Editing a minibinder against DolP

The target is the outer membrane lipoprotein DolP from Haemophilus influenzae.

Target sequence: CVAAVIGGGAVAAKVATDPRTTGTQIDDETLEFKVENAVEKDAQIKAEGRVNAVSYNGRVLLIGQVPNSDVKDTATALAKGVEGVNEVYNELTVSPKISFAQISKDSWLTTQVKSKMFVDGRVKATDVKVISENGEVFLLGNVTQSQANAAADIASKISGVKKVIKVFKYLD

Starting binder: LKELIREYIRNPNLRRRYRRYLHEAMRRGEADEAIRILDEIFMEAIEDGDDELVMNTIEVLEL

A model of the two together, with the target as the first chain:
Amino acid sequence: CVAAVIGGGAVAAKVATDPRTTGTQIDDETLEFKVENAVEKDAQIKAEGRVNAVSYNGRVLLIGQVPNSDVKDTATALAKGVEGVNEVYNELTVSPKISFAQISKDSWLTTQVKSKMFVDGRVKATDVKVISENGEVFLLGNVTQSQANAAADIASKISGVKKVIKVFKYLD
Amino acid sequence: LKELIREYIRNPNLRRRYRRYLHEAMRRGEADEAIRILDEIFMEAIEDGDDELVMNTIEVLEL
């Protein structure tokens, strides 16, 4: 939960009721933290950018805003240098940072998607990581194609969603 | 109805009770209208710059 855990960002993930061991959950959260710290060692990213890292079993998604394409490429290189990172999906945009209002709207989109997935039941909500950035919803997880399609269908129908990006590893 | 729900969300005790009610309705598949109303409350709070209501509305729906 963004606001309930730490003020000023959606960095910390709640330890879930995931049946996997606590070590697996800590590994993803630890990796996200390490990647974000590594990326912020670049002075332009620290000064002018906004980068969040989302990890699911070593697959790392970078979202946010950076000042130029060179910085975007640097972020990928820095993320790949972190031990435990298997893949990097760079979805950073070259644009000014988004407003607090838009960050709040993104949190609201994430919350709505998670709630609808919970109610729908076609996919186990704990098997899909959901994050929203600038009106775009990213879905991560290890799921079947049927589950992925259901999750994307649910997300696409939420008012205010501009785009749904599937970042899944398919089990079938 | 919207104005009443908004006042529930503003009050910590009433917010907790409403959250419980909402999540029970969600489990029964009966929360669509309530979620639609929460979306209206959220968007108005954003427009009004009411940061506390913005965050409390998210908290109510959050699993």

All structures and outcomes here are computed predictions that have not been tested by experiment.

Round 1. Is the variant with I9L, V54I and L63V predicted to bind less or more tightly than the starting design? Result: More tightly, and all three edits carry forward. At the binder's tip, L63 lies against the target's K114 and F118, while the shorter V63 rests on S115 and F118. Binder position 54, in helix 4, only grazes the target's S104 with either side chain, and position 9, in helix 1, has no lasting contact before or after. Elsewhere, the binder's I58 picks up the target's T111, and its R27 leaves F118. The end of the binder may sit more snugly, but no single edit can take the credit.

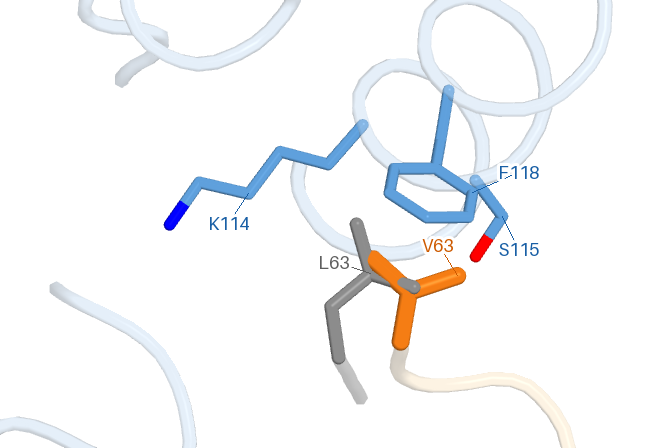
L63V beside the target's K114, S115 and F118, with the old side chain in gray, the new one in orange and target residues in blue. These views use one predicted model apiece and draw its polar contacts as dashes; some don't hold up in repeat predictions, and the text doesn't count them.

Round 2. Is predicted binding lower or higher after T57I? Result: Neither; it is essentially the same, and the edit is not kept. From helix 4, threonine and isoleucine both lean on the target's W108, and the binder's I58 now also reaches the target's S107. Both side chains branch close to the backbone, so threonine may already offer all the surface this side of the tryptophan ring can use.

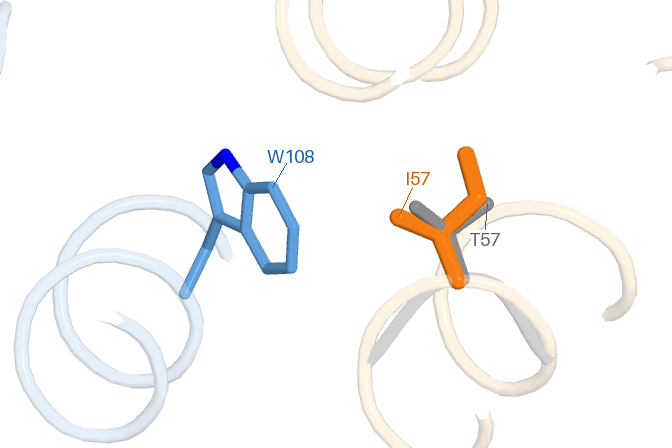
T57I beside the target's W108.

Round 3. After M43D, I54Q and L61N, does predicted binding go down? Result: Yes, steeply, and the edits are dropped. In the best design so far, L61 of helix 4 nestles among the target's W108, T111, Q112 and S115, with a backbone hydrogen bond to S115. The binder's M43, in helix 3, and I54 merely brush the target's K105 and S104, respectively. With all three made polar, the binder cannot be placed reliably. Losing the leucine's hydrophobic packing is a plausible cause, though this round does not isolate it.

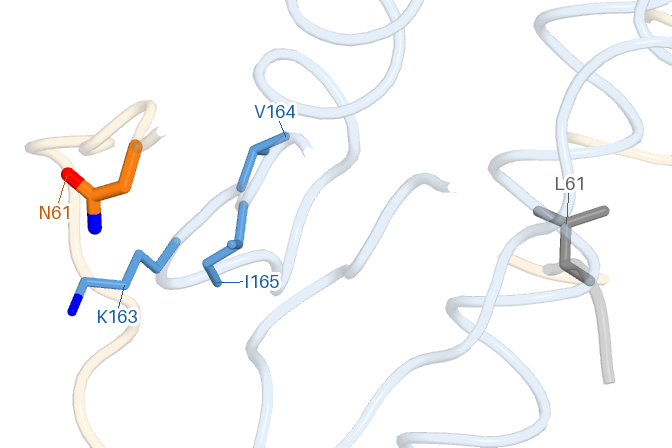
L61N, with the old binder laid onto the new pose and the target's K163, V164 and I165 drawn.

Round 4. Is the variant with I35L, D39I and E62T expected to bind less or more tightly than the best design so far? Result: Far less tightly, so it is set aside. Beforehand, D39 in binder helix 3 hydrogen-bonds to the target's W108. The binder's I35, in the same helix, skims the target's Q112 and K116, and E62, in its tail, skims T111 and S115. The variant has no dependable pose to compare. Isoleucine's side chain cannot replace aspartate's hydrogen bond, which may matter, but the other edits could also contribute.

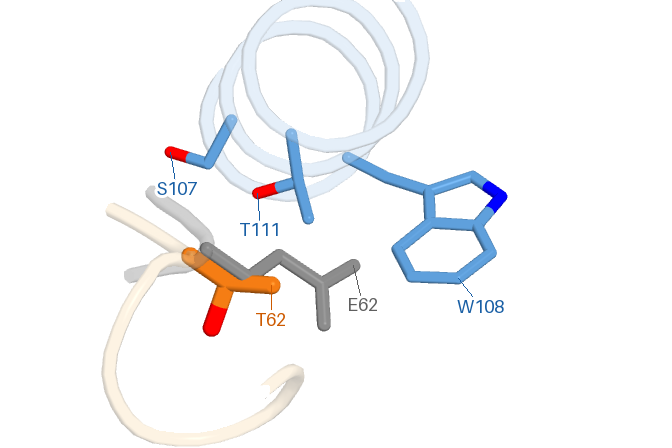
E62T, with the old binder laid onto the new pose and the target's S107, W108 and T111 drawn.

Round 5. Is modelled binding lower or higher after I46L, D51E and V63P? Result: About the same, and none of the edits is kept. In binder helix 3, I46 rests on the target's A101, and L46 reaches K105 as well. At the tip, P63 keeps valine's contacts with the target's S115 and F118 and adds K114. Binder position 51, in helix 4, stays without a regular partner. The binder's E62 also gains a hydrogen bond to the target's T111 and a salt bridge with K114, a reminder that extra contacts need not improve a prediction.

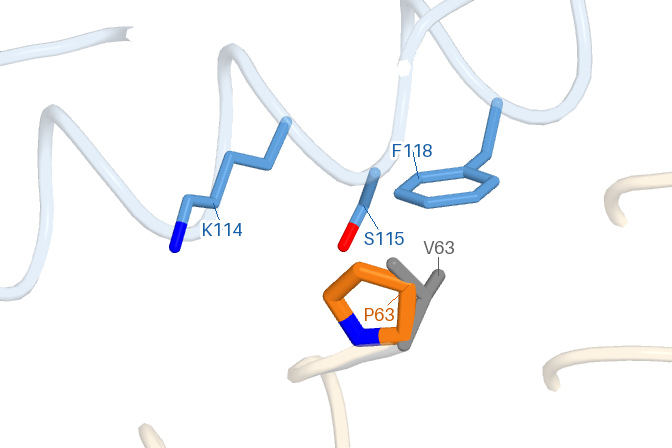
V63P beside the target's K114, S115 and F118.

Round 6. After E62H, does predicted binding go down? Result: Yes, it goes down, and E62 stays. At this spot in the binder's tail, negatively charged glutamate and mostly neutral histidine both make only glancing contact with the target's T111 and S115. The contacts do not explain the loss.

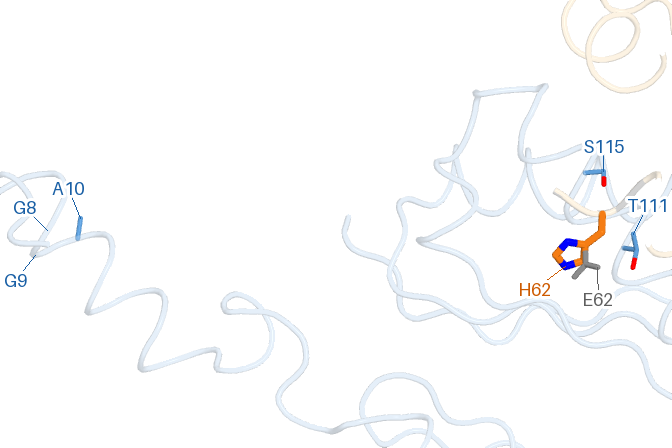
E62H with the target's G8, G9, A10, T111 and S115.

Round 7. Is the E62R variant predicted to bind less or more tightly than the best design so far? Result: Slightly more tightly, and R62 carries forward. Arginine still grazes the target's T111 but no longer S115. The edit reverses the charge, yet no new salt bridge appears, and the target's nearby K114 is itself positive. The small gain has no evident source in the contacts.

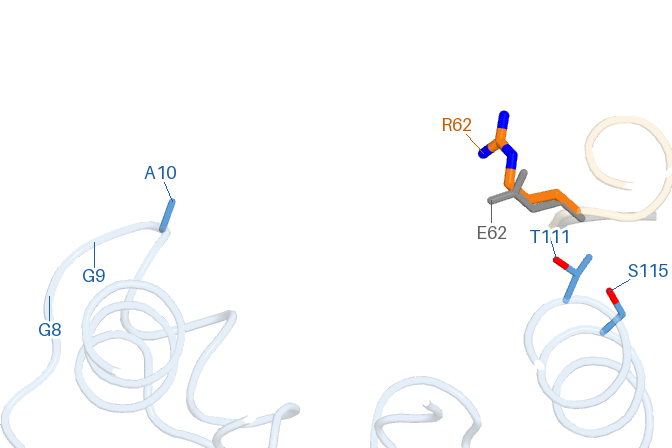
E62R with the target's G8, G9, A10, T111 and S115.

Round 8. Is computed binding lower or higher after E24R? Result: Neither, so E24 remains. This position in binder helix 2 has no persistent contact with the target as either glutamate or arginine, which probably explains why its charge matters so little. The binder's I58 gains a contact with the target's S107, without apparent benefit.

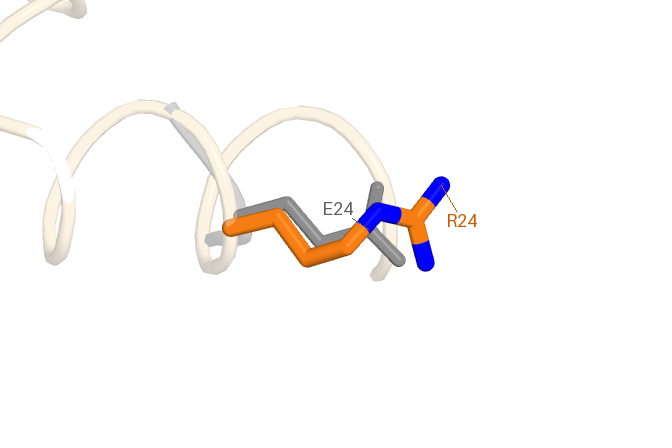
E24R, with no target residue close enough to be drawn.

Round 9. After L61H, does predicted binding go down? Result: Yes, by a large margin, and L61 stays. Histidine keeps leucine's contacts with the target's W108, T111 and Q112, and the backbone hydrogen bond to S115, but no longer packs against that serine. The binder's M26 also leaves the target's S115 and V119, and its D32 loses a salt bridge with K116. New contacts from the binder's L1, L4 and Y8 to the start of the target chain, at C1 and V2, do not compensate. This lone edit suggests that a flat, polar ring fits poorly where leucine sits and unsettles the surrounding interface.

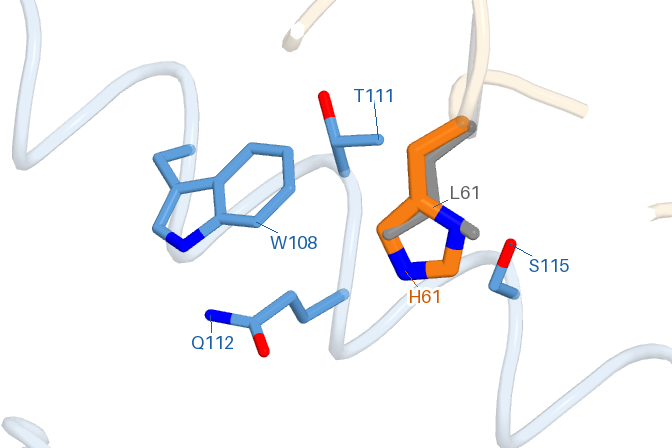
L61H, with the old binder laid onto the new pose and the target's W108, T111, Q112 and S115 drawn.

Round 10. Is the I54T variant expected to bind less or more tightly than the best design so far? Result: About equally tightly, and I54 is retained. Both side chains just brush the target's S104, so a smaller, more polar residue probably has little to lose at this edge. The binder's I46 slips off the target's A101 at no clear cost.

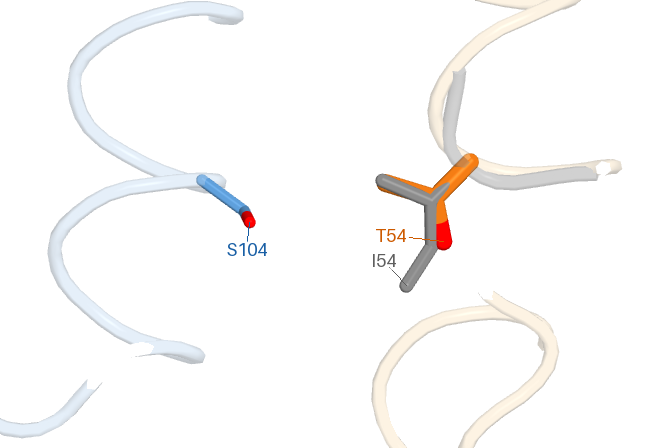
I54T beside the target's S104.

Round 11. Is predicted binding lower or higher after A34M, R62P and V63L? Result: Much lower, and all three edits are discarded. Binder position 34, in helix 3, has no stable contact either way, but the tail rearranges. Where R62 grazes the target's T111, P62 presses on S115 and makes a backbone hydrogen bond to it. Binder residue 63 trades the target's S115 and F118 for T17, T111 and K114. The binder's L61 loses both its packing and its hydrogen bond at S115, and its I46 leaves A101, while its H23 finds the target's F118 and its M55 finds V2 and I6. Proline's rigid backbone may pull L61 out of place, although the edits' effects cannot be separated.

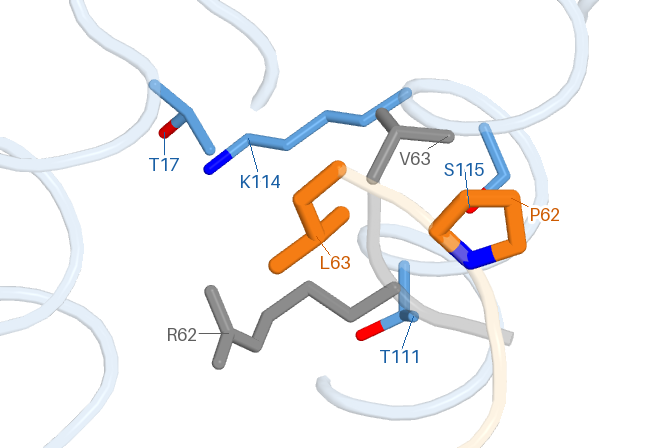
V63L and R62P, with the old binder laid onto the new pose and the target's T17, T111, K114 and S115 drawn.

Round 12. After I46D, does modelled binding go down? Result: Yes, sharply, so I46 stays. In the best design so far, this helix 3 isoleucine lies against the target's A101 and K105. With aspartate, no trustworthy pose emerges. An acid near a lysine might look attractive, but alanine's methyl group and lysine's carbon stem are nonpolar. The site seems to prefer a hydrophobic partner, which fits the tolerance for leucine in round 5.

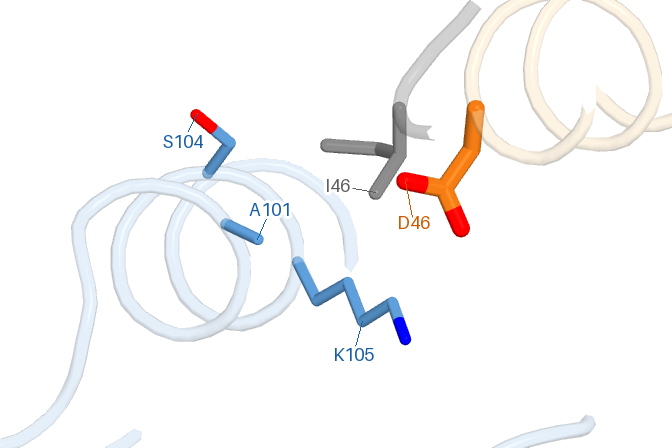
I46D with the target's A101, S104 and K105.

Round 13. Is the variant with R6K, I46L and D51E predicted to bind less or more tightly than the best design so far? Result: About equally tightly, and the edits are not kept. Like isoleucine, L46 covers the target's A101 and K105. The binder's D51 has a faint contact with the target's F100 that E51 lacks, and position 6, in helix 1, has no regular partner either way. The binder's M43 and V63 also settle against the target's K105 and K114, respectively. Each edit preserves charge or hydrophobic character, which may be why little changes.

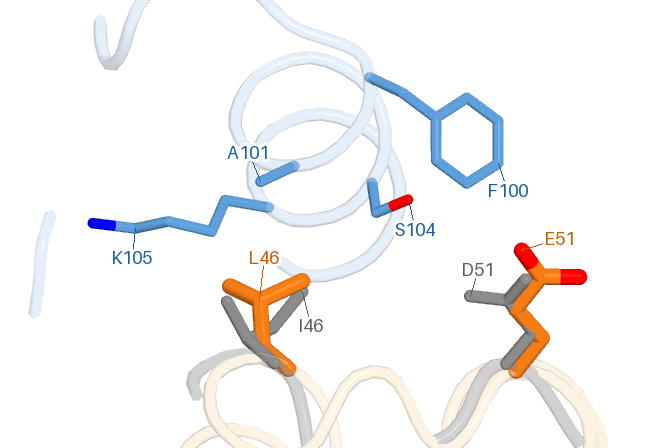
I46L and D51E with the target's F100, A101, S104 and K105.

Round 14. Is predicted binding lower or higher after V63Q? Result: Slightly higher, and Q63 is kept. Glutamine rests on the target's S115 and F118, just as valine does. At the chain's end, its carbon stem may preserve the packing while its amide faces water, but the unchanged contacts do not establish a reason.

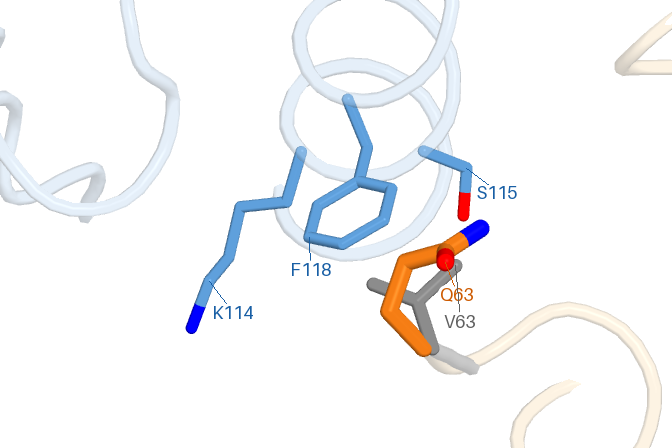
V63Q beside the target's K114, S115 and F118.

The best design overall carries I9L, V54I, E62R and L63Q, the last by way of valine. It is predicted to bind far better than the starting design, and its interface is modelled with confidence.

Final binder: LKELIREYLRNPNLRRRYRRYLHEAMRRGEADEAIRILDEIFMEAIEDGDDELIMNTIEVLRQ

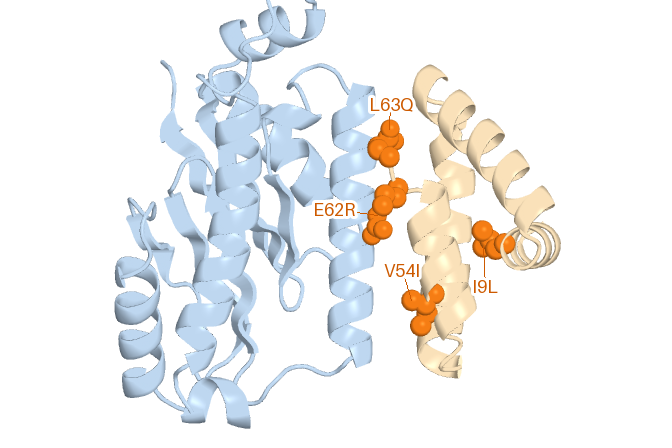
The whole final complex, with the target in pale blue, the binder in pale orange and side chains that differ from the start as orange spheres.

The predictions favor a binder that covers the target's helical surface from A101 to F118, centered on W108. The binder's L38, F42, T57, I58 and L61 surround that tryptophan with largely nonpolar surface, while its D39 hydrogen-bonds to it and its D32 pairs with the target's K116. Of these, L61 has the firmest support, and position 57 accepts threonine or isoleucine. The case for the rest comes mainly from their contacts, since none is edited alone. Binder position 46 also calls for a hydrophobic side chain, isoleucine or leucine, against the target's A101 and K105.

The binder's edges allow more freedom. Position 54 takes isoleucine or threonine, position 24 takes either charge, and R62 and Q63 each bring a slight predicted gain. The predictions argue against histidine at 61 or 62 and aspartate at 46. Less conclusively, because the edits come in groups, they also caution against asparagine at 61, proline at 62 and giving up the hydrogen bond from D39.